# Reading a nanobody interface with citrate lyase holo-[acyl-carrier protein] synthase

The target was citrate lyase holo-[acyl-carrier protein] synthase from Lactobacillales. Its site combined a helical surface, bearing both charged and hydrophobic side chains, with a neighbouring strand.

Target sequence: MYKRVFDGATVDLTDMLEAREKRSLRQQQLFAQFPHGTLLCATLNIPGPIKRSETLRLIFDQVMDEVLAQLDGEKILFQKQLDQKTGIEFYLMTLEKASTVKQKMMAIEQTQSIGRLFDLDVLVMANGHMKGLSRRELGLPTRRCLICEADAKECGRSRKHSVEEMQIKIVELIKEFMKEDEYGENPNN

Starting binder, a 124-residue nanobody: QVQLVESGGSLVQPGGSLRLSCAASGRTISTYGMGWFRQAPGKEREFVAAISLNGRSTNYADSAKGRFTLSRDNTKNTVYLQMNSLKPDDTAVYYCAASYSFDPETGASDYQYWGQGTQVTVSS

The two are predicted to dock like this:
């Protein structure tokens, strides 16, 4: 299981900085086209130099199907998935109210084992600037550490867990998710 | 997970017409762009047609333009490919596919879910 989750291409800091810059530009372009929409930008939080694999793609697609099931398809203005070595990115622009979208995305992040691996960012254009809706500003619970269930920011700042420990936990979460239906994996692999 | 099942493939004479259907289950197609591909024996899978998520935009391969019409009926969770003026070169297995893109591209890599295919044979 570990090898299948982390068998993709290696990326470095330069790759990740370029991906982040391109993501910001894509977000700006989407708001230029849809200035009054609510933007969802979905990514996986994967520690270490391997950000994409076929196993991670299958997990990404399954959670995106749940995201789409929670949203009103009649209000979708734009939707696109980008599959890159730096990770998979999903973009969706909707007319749904941003706070409603944020609450739906938080529910997915919190209630499913693999949902905790996702960063489901909700953005709007406010006063000429892109603004992300934060859990704290909405009075909602902060993100939790995968391993110890402490606040994720505080846990990361203290360097409580190594990259390897976090990767092992991620494999455990994926294994439990796929246990019932053999999603892209079987015991002989 | 959306599951796609094609039907309507058969043997037809040159110049004939055929309507392919793609029934979806598990998820509504209202949140996917949809497309059709085909694969002839010994050839690579090639793009035929795509329709946007909202049904207002279509894209056809040059070999299909003017002869094939793609439509979607979200209330029946089904996509249709009407094929007219069929030629022997249209003989292939036809595959329905679903994309997370609002406006699906012509490359197969833009499509996340695929049907098993339906055989169309154009022969006298």
């Amino acid at each position: 299981m570990y090898k299948r989750v982390f068998d993709g291409a290696t990326v470095d800091l330069t790759d990740m900085l370029e991906a982040r810059e391109k993501r910001s530009l894509r977000q700006q372009q989407l708001f230029a086209q849809f200035p009054h929409g609510t933007l969802l930008c979905a990514t996986l939080n994967i520690p270490g130099p391997i950000k994409r694999s076929e196993t991670l793609r299958l997990i990404f697609d399954q959670v995106m199907d749940e995201v789409l099931a929670q949203l009103d398809g009649e209000k979708i203005l734009f939707q696109k998935q980008l599959d890159q070595k730096t990770g998979i990115e999903f973009y969706l622009m909707t007319l749904e109210k941003a706070s409603t979208v944020k609450q739906k995305m938080m529910a997915i992040e919190q209630t499913q084992s693999i949902g905790r691996l996702f960063d489901l960012d909700v953005l709007v254009m406010a006063n000429g600037h892109m603004k992300g809706l934060s859990r704290r500003e909405l009075g909602l619970p902060t993100r939790r550490c995968l391993i110890c269930e402490a606040d994720a920011k505080e846990c990361g700042r203290s360097r409580k867990h190594s990259v390897e420990e976090m990767q092992i936990k991620i494999v455990e979460l994926i294994k439990e998710f796929m246990k019932e239906d053999e999603y892209g994996e079987n015991p002989n692999n | 997970q959306v599951q796609l099942v094609e039907s309507g493939g058969s043997l037809v004479q040159p110049g004939g017409s055929l309507r392919l259907s793609c029934a979806a289950s598990g998820r509504t197609i209202s949140t996917y762009g949809m497309g059709w591909f085909r694969q002839a024996p010994g050839k690579e899978r090639e793009f035929v047609a795509a329709i946007s998520l909202n049904g207002r935009s279509t894209n056809y391969a040059d070999s299909a333009k003017g002869r094939f019409t793609l439509s979607r009926d979200n209330t029946k969770n089904t996509v249709y490919l009407q094929m007219n003026s069929l030629k022997p070169d249209d003989t292939a297995v036809y595959y329905c596919a679903a994309s997370y893109s609002f406006d699906p591209e012509t490359g197969a890599s833009d499509y996340q879910y695929w049907g098993q295919g339906t055989q169309v044979t154009v022969s006298s």

All structures and outcomes here were computed, and none was measured experimentally. Numbering is sequential along each chain and follows no antibody scheme. Each trial added mutations to the best design so far, called the reference.

## CDR1 and CDR3 across the helix and strand

Trial 1 introduced T31K and Y100F, which were predicted to enhance affinity over the starting design. In the binder's CDR3, Y100 had rested against target D61, M64, D65, L68, Q81 and F90. Phenylalanine kept that packing and a backbone hydrogen bond to target Q79, while giving up hydrogen bonds to D61 and D65. This suggested that the partly hydrophobic patch needed the ring more than the hydroxyl.

In CDR1, K31 retained threonine's contacts with target L68 and Q79 and reached the backbone of L68, A69 and L71, plausibly because carbonyls near a helix end suit lysine's amine. Both mutations were carried forward, with their contributions unresolved.

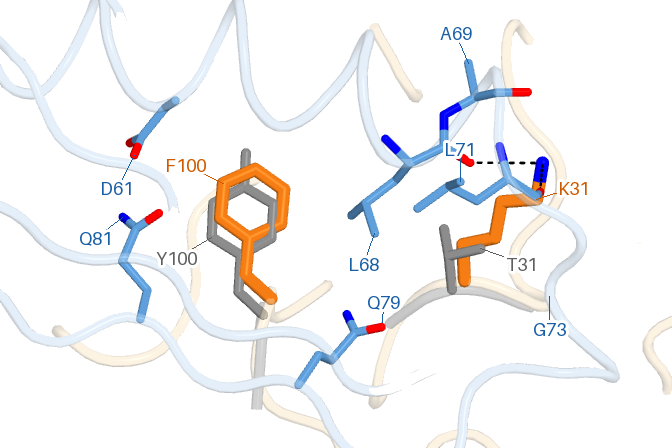
Y100F and T31K near target D61, L68, A69, L71 and Q79, with old side chains gray, new ones orange and target residues blue. In every panel, a dashed line is a polar contact in that particular model; only those that persist from model to model count as bonds in the text.

In trial 2, S101N and Y113H made the predicted interaction much weaker than the reference's. Binder N101 exchanged serine's hydrogen bond to target K80 for packing there and a bond to the Q81 backbone. Binder Y113 had both touched and hydrogen-bonded to target D65, whereas the shorter histidine made no lasting contact. Either mutation could have been responsible, and neither was kept.

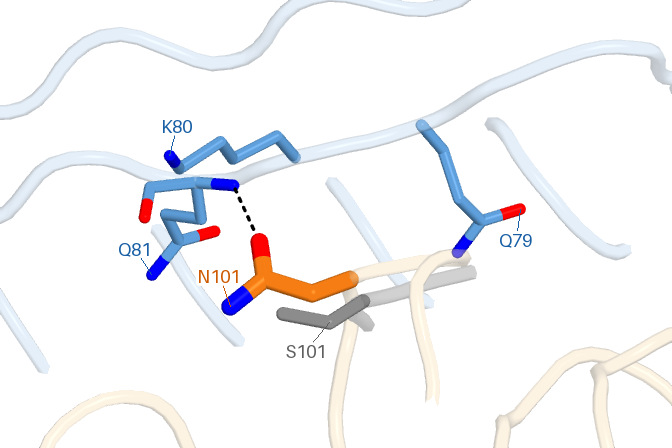
S101N beside target Q79, K80 and Q81.

Trial 3 paired F100L with Y113N and seemed, in the model, to strongly disfavor complex formation relative to the reference. The variant could not be placed reliably on the target. Leucine may have filled the patch around target M64, L68 and F90 less well than a broad ring, although the tyrosine facing target D65 was removed too. The reference stood.

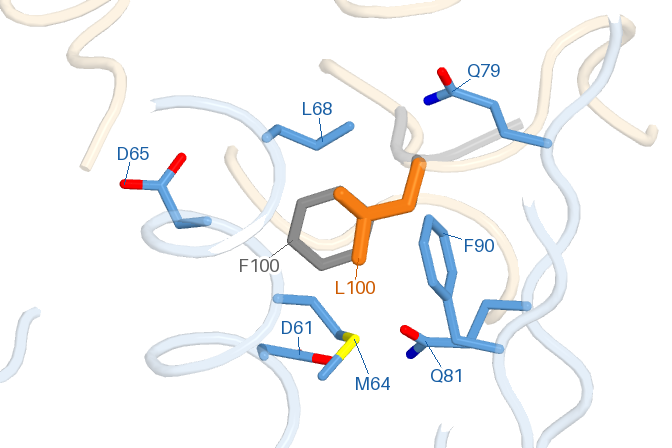
F100L among target D61, M64, L68, Q81 and F90.

In trial 4, the Y32F, F102M and S109N variant showed better predicted recognition than the reference. Binder F32 lost tyrosine's hydrogen bond to target D65 and only grazed L68. Binder M102 gave up phenylalanine's contact with target I76 but still lay against L77 and F78, preserving the main-chain hydrogen bond with Q79. A flexible hydrophobic side chain may have suited this strand surface.

Where binder S109 had made no stable contact, N109 formed a backbone hydrogen bond to target R57, as did binder Y111. All three mutations entered the reference, and none could be credited alone.

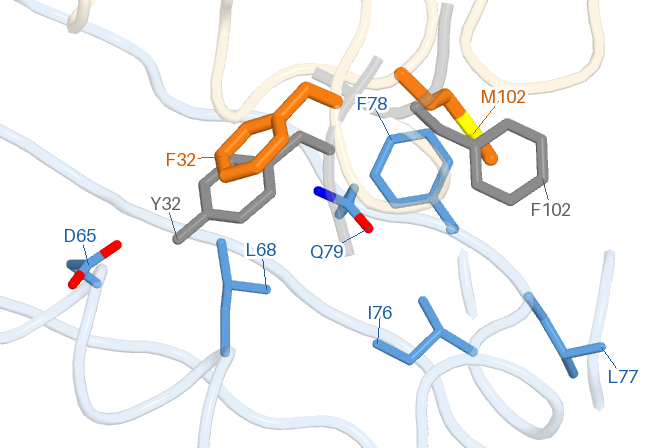
F102M and Y32F with target D65, L68 and I76 through Q79.

## The aromatic patch and its CDR3 neighbours

The mutations in trial 5 were S99T and D110R, and the predicted hold on the target was much looser than the reference's. Binder S99 had lacked a persistent contact and D110 had only brushed target Q81, so the old contacts explained little, and no dependable pose emerged. Reversing a charge or adding a branched side chain might have disturbed CDR3. Both were discarded.

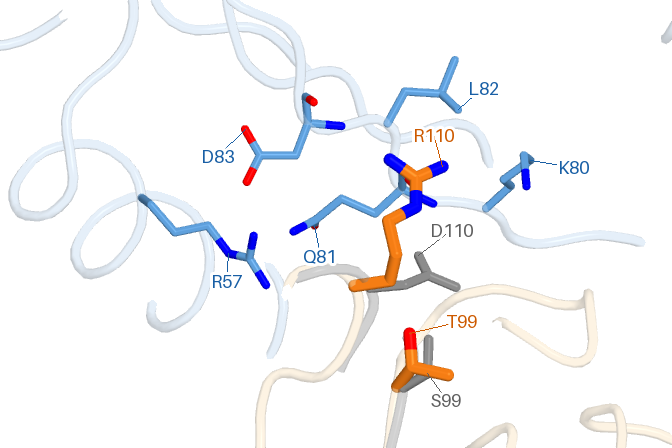
D110R and S99T, laid onto the earlier design's pose, near target R57, K80, Q81 and D83.

F100Y and M102F, applied to the reference in trial 6, yielded a much looser predicted binder and were dropped. The placement was too uncertain to show what became of the helix and strand contacts. Both restored residues had engaged the target in the starting design, which suggested that their fit depended on the surrounding sequence.

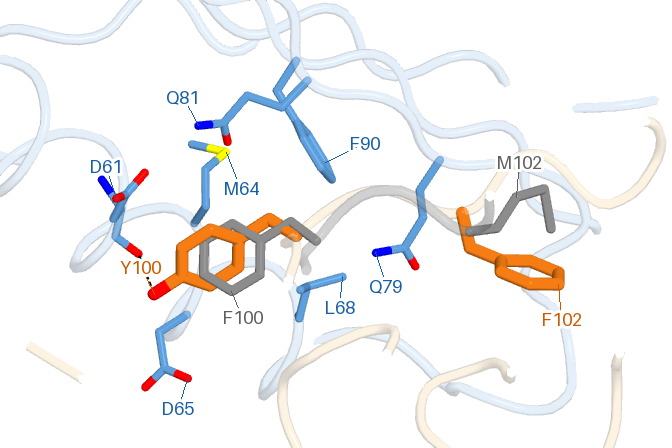
F100Y and M102F with target D61, M64, L68, Q79 and F90.

Trial 7 combined F100R, M102Y and N109S, which were predicted to reduce affinity greatly compared with the reference. Again there was no trustworthy pose. Arginine might look suited to target D61 and D65, but binder F100 also covered target M64, L68 and F90, where burying a charge would probably be costly. The accompanying mutations left that explanation uncertain, and the reference was unchanged.

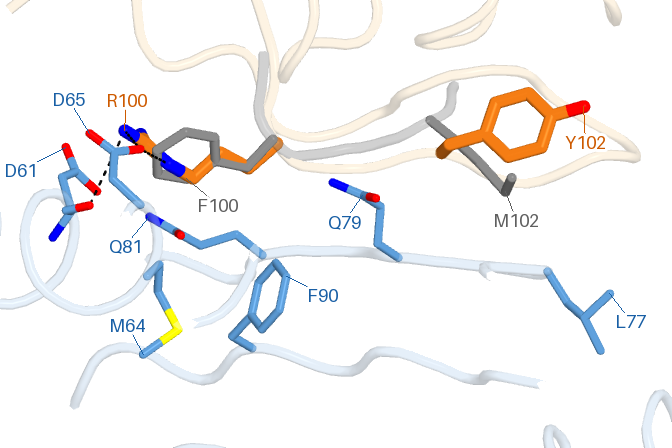
F100R and M102Y near target D61, M64, D65, L77 and F90.

## CDR2 beside the strand

In trial 8, L53A and N54D made the predicted interaction stronger than the reference's. Binder L53 had leaned on target Q79, and alanine lost that contact. Neither asparagine nor aspartate at binder position 54 touched the target consistently.

The new contacts appeared in CDR1. Binder F32 settled against target L68 and Q79, while binder K31 traded its hydrogen bonds to target L68, L71 and Q79 for one to the I76 backbone. Trimming the leucine may have made room for this rearrangement, though a contribution from D54 could not be excluded. The pair was carried forward.

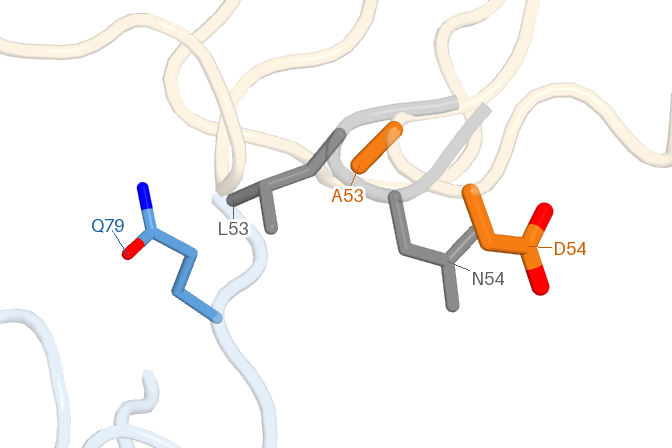
L53A and N54D with target Q79.

## CDR3 packing and the CDR1 flank

Trial 9 brought together F100Y, N109L and Y113H, which seemed to strongly disfavor the modelled complex relative to the reference. The binder shifted, and none of the mutated residues held a stable contact. Binder R27 also lost its salt bridge to target D65, and binder F32 left target L68 and Q79. Such widespread losses could not be traced to one mutation, and the set was rejected.

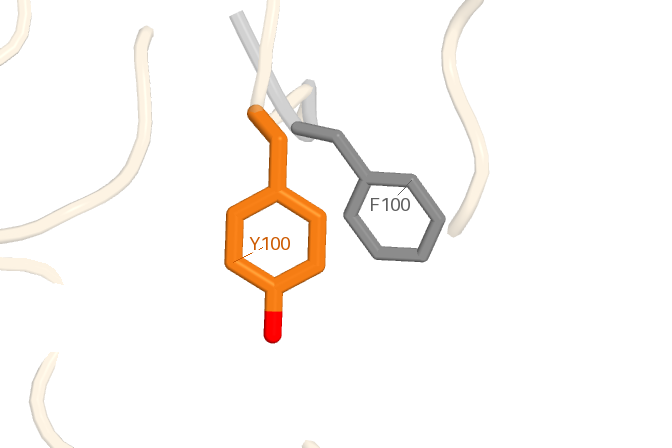
Y100 and the phenylalanine it replaced in F100Y, with the old binder laid onto the new pose and no target residue drawn.

In trial 10, predicted recognition by the K31V, M102F and D110E variant was poorer than by the reference. Binder V31 touched target I76 and Q79 and made a backbone hydrogen bond to Q79, but lacked lysine's bond to I76. Binder F102 added packing against target I76, while E110 lost aspartate's faint contacts with target R57 and Q81. Binder F32 also left target Q79, and binder Y111 lost its bond to target R57. The added packing apparently did not repay these losses, so the reference remained.

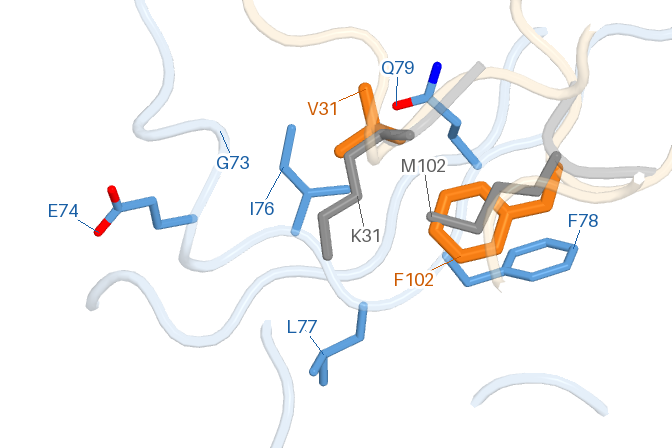
M102F and K31V beside target G73, E74 and I76 through Q79.

## The charged rim

Trial 11 changed the binder by R27K, K31R and N109T, and its predicted grip became much looser than the reference's. Binder K27 kept the salt bridge to target D65, and T109 kept the backbone bond to target R57. Binder R31 lay against target G73 and I76 without lysine's hydrogen bond. Binder F32 and Y113 lost some packing, yet binder D103 and E105 gained salt bridges to target K80. These mixed changes did not explain so large a decline, and the mutations were not retained.

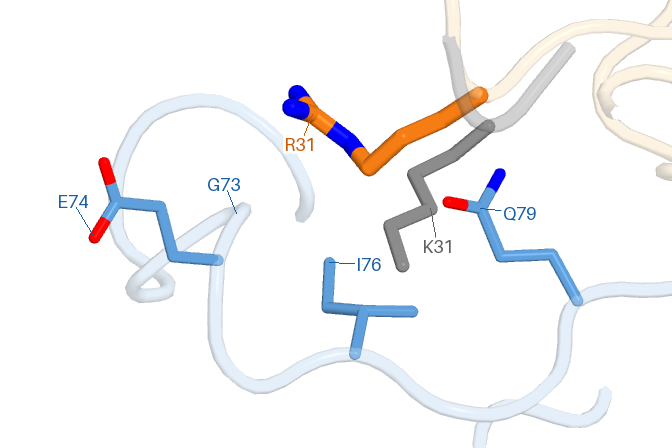
K31R near target G73, E74, I76 and Q79.

Applied in trial 12, R27I and D110Y yielded a binder expected to be far looser than the reference, with no reliable pose. Isoleucine could not reproduce arginine's salt bridge to target D65, and tyrosine added bulk where aspartate had only skimmed target R57 and Q81. Either might have hurt, and both were set aside.

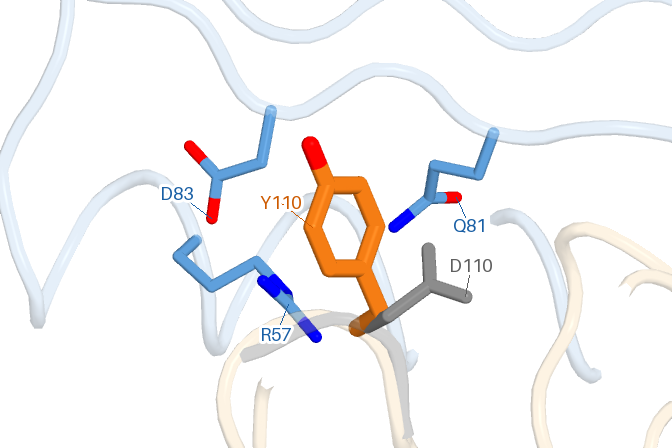
D110Y, laid onto the earlier design's pose, beside target R57, Q81 and D83.

R27G and N109D, in trial 13, were predicted to reduce affinity sharply compared with the reference. The pose moved, and binder G27 offered nothing in place of the salt bridge to target D65. Binder D109 retained the backbone bond to target R57 but sat near target E54 and D83, so repulsion may have compounded the lost attraction. Neither mutation was kept.

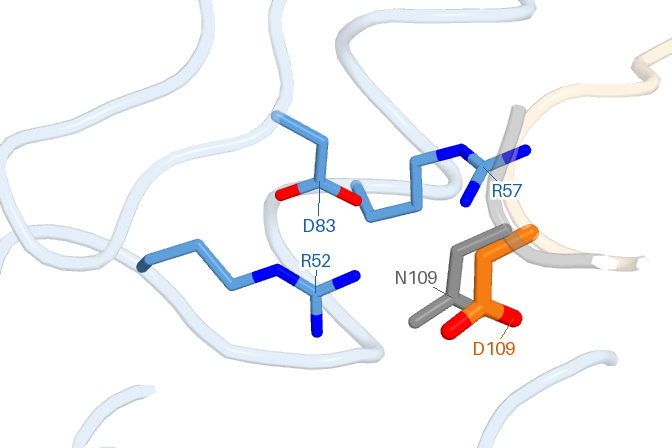
N109D with target R52, R57 and D83.

In trial 14, K31R and Y113D made the computed interaction much weaker than the reference's and were rejected. No convincing placement was found. Aspartate at binder position 113 would probably have faced the like charge of target D65, which tyrosine had hydrogen-bonded. Arginine may also have failed again to replace lysine's bond to target I76.

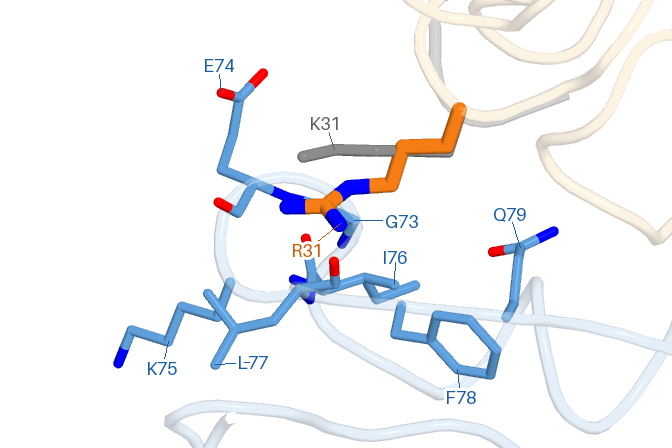
K31R, laid onto the earlier design's pose, along target G73 through Q79.

Trial 15 tested D110N with Y113N, which seemed to leave predicted complex formation about level with the reference. Binder N110 brushed target R57 and Q81 as aspartate had, while N113 lost tyrosine's contacts with target D65. Possibly in compensation, binder R27 and F100 gained contacts with D65, and binder D103 formed a salt bridge to target K80. The tyrosine thus appeared dispensable in this setting, but the reference was not replaced.

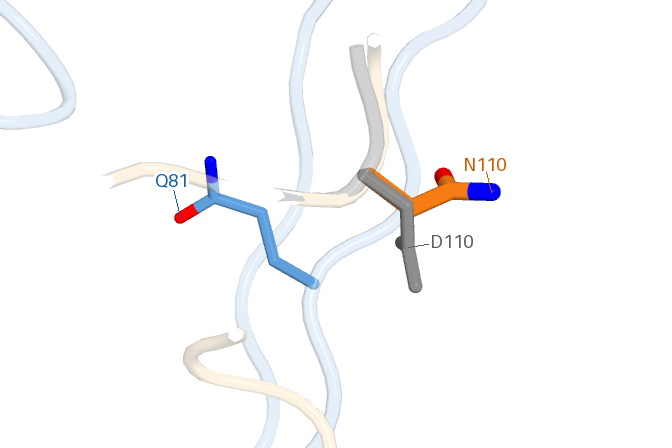
D110N beside target Q81.

In trial 16, the R27L and Y111S variant had far poorer predicted recognition than the reference and was dropped. Its position on the target was uncertain. Leucine removed the charge that had paired with target D65. Binder Y111 had met target R57 through a backbone bond, so any cost of losing its ring may have come through loop shape.

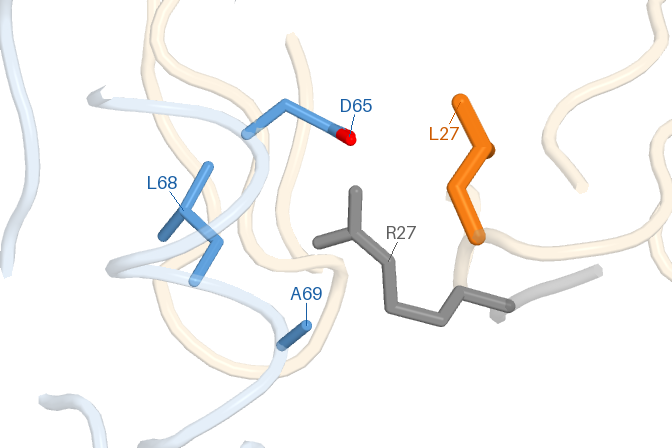
R27L, laid onto the earlier design's pose, near target D65, L68 and A69.

The mutations in trial 17 were Y111A, Q112R and Y113K, and the predicted hold was much looser than the reference's. The original residues had contacted target R57, D61 and D65, respectively. Although positive side chains might have complemented the two aspartates, no credible pose resulted, perhaps because removing both rings unsettled this end of CDR3. The reference stayed.

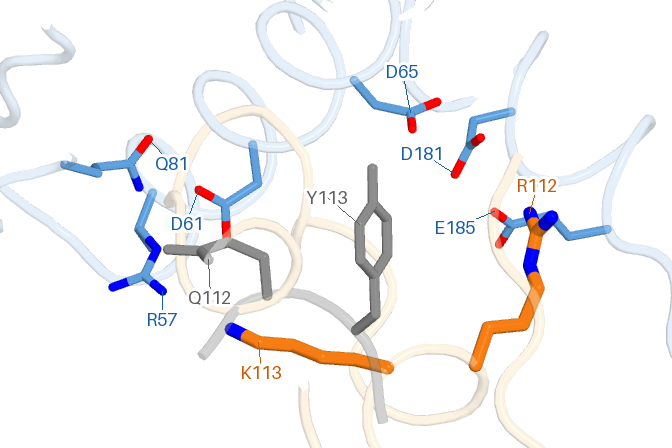
Q112R and Y113K, laid onto the earlier design's pose, with target R57, D61, D65, D181 and E185.

## The interface as a whole

The best design came from trial 8 and carried T31K, Y32F, L53A, N54D, Y100F, F102M and S109N. It was predicted to bind far better than the start, and its interface was modelled with confidence.

Final sequence: QVQLVESGGSLVQPGGSLRLSCAASGRTISKFGMGWFRQAPGKEREFVAAISADGRSTNYADSAKGRFTLSRDNTKNTVYLQMNSLKPDDTAVYYCAASFSMDPETGANDYQYWGQGTQVTVSS

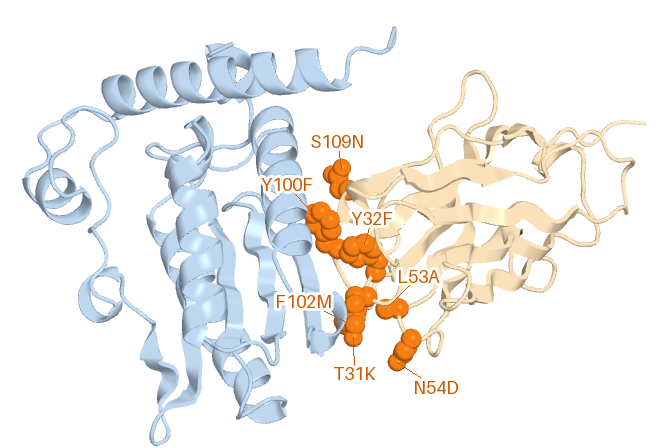
The whole final complex, with the target pale blue, the binder pale orange and side chains that differ from the start as orange spheres.

The predictions favored a hydrophobic centre supported by backbone hydrogen bonds, although mutations always came in groups and each positional preference remained an inference. In CDR3, they favored phenylalanine at 100 against target M64, L68 and F90, a small polar serine at 101 beside target K80, and flexible methionine at 102 along the strand, pairing its backbone with target Q79. Neutral N109 and aromatic Y111 provided backbone bonds to target R57.

In CDR1, the favored residues were arginine at 27 opposite target D65, lysine at 31 reaching the target backbone, and phenylalanine at 32 against target L68 and Q79. Small A53 with D54 suited CDR2, while position 113 accepted tyrosine or, alongside D110N, asparagine.

The predictions disfavored combinations that replaced binder R27, F100 or Y111, put an aromatic ring back at 102, enlarged 110, or placed a negative charge at 109 or 113 near the target's acidic residues.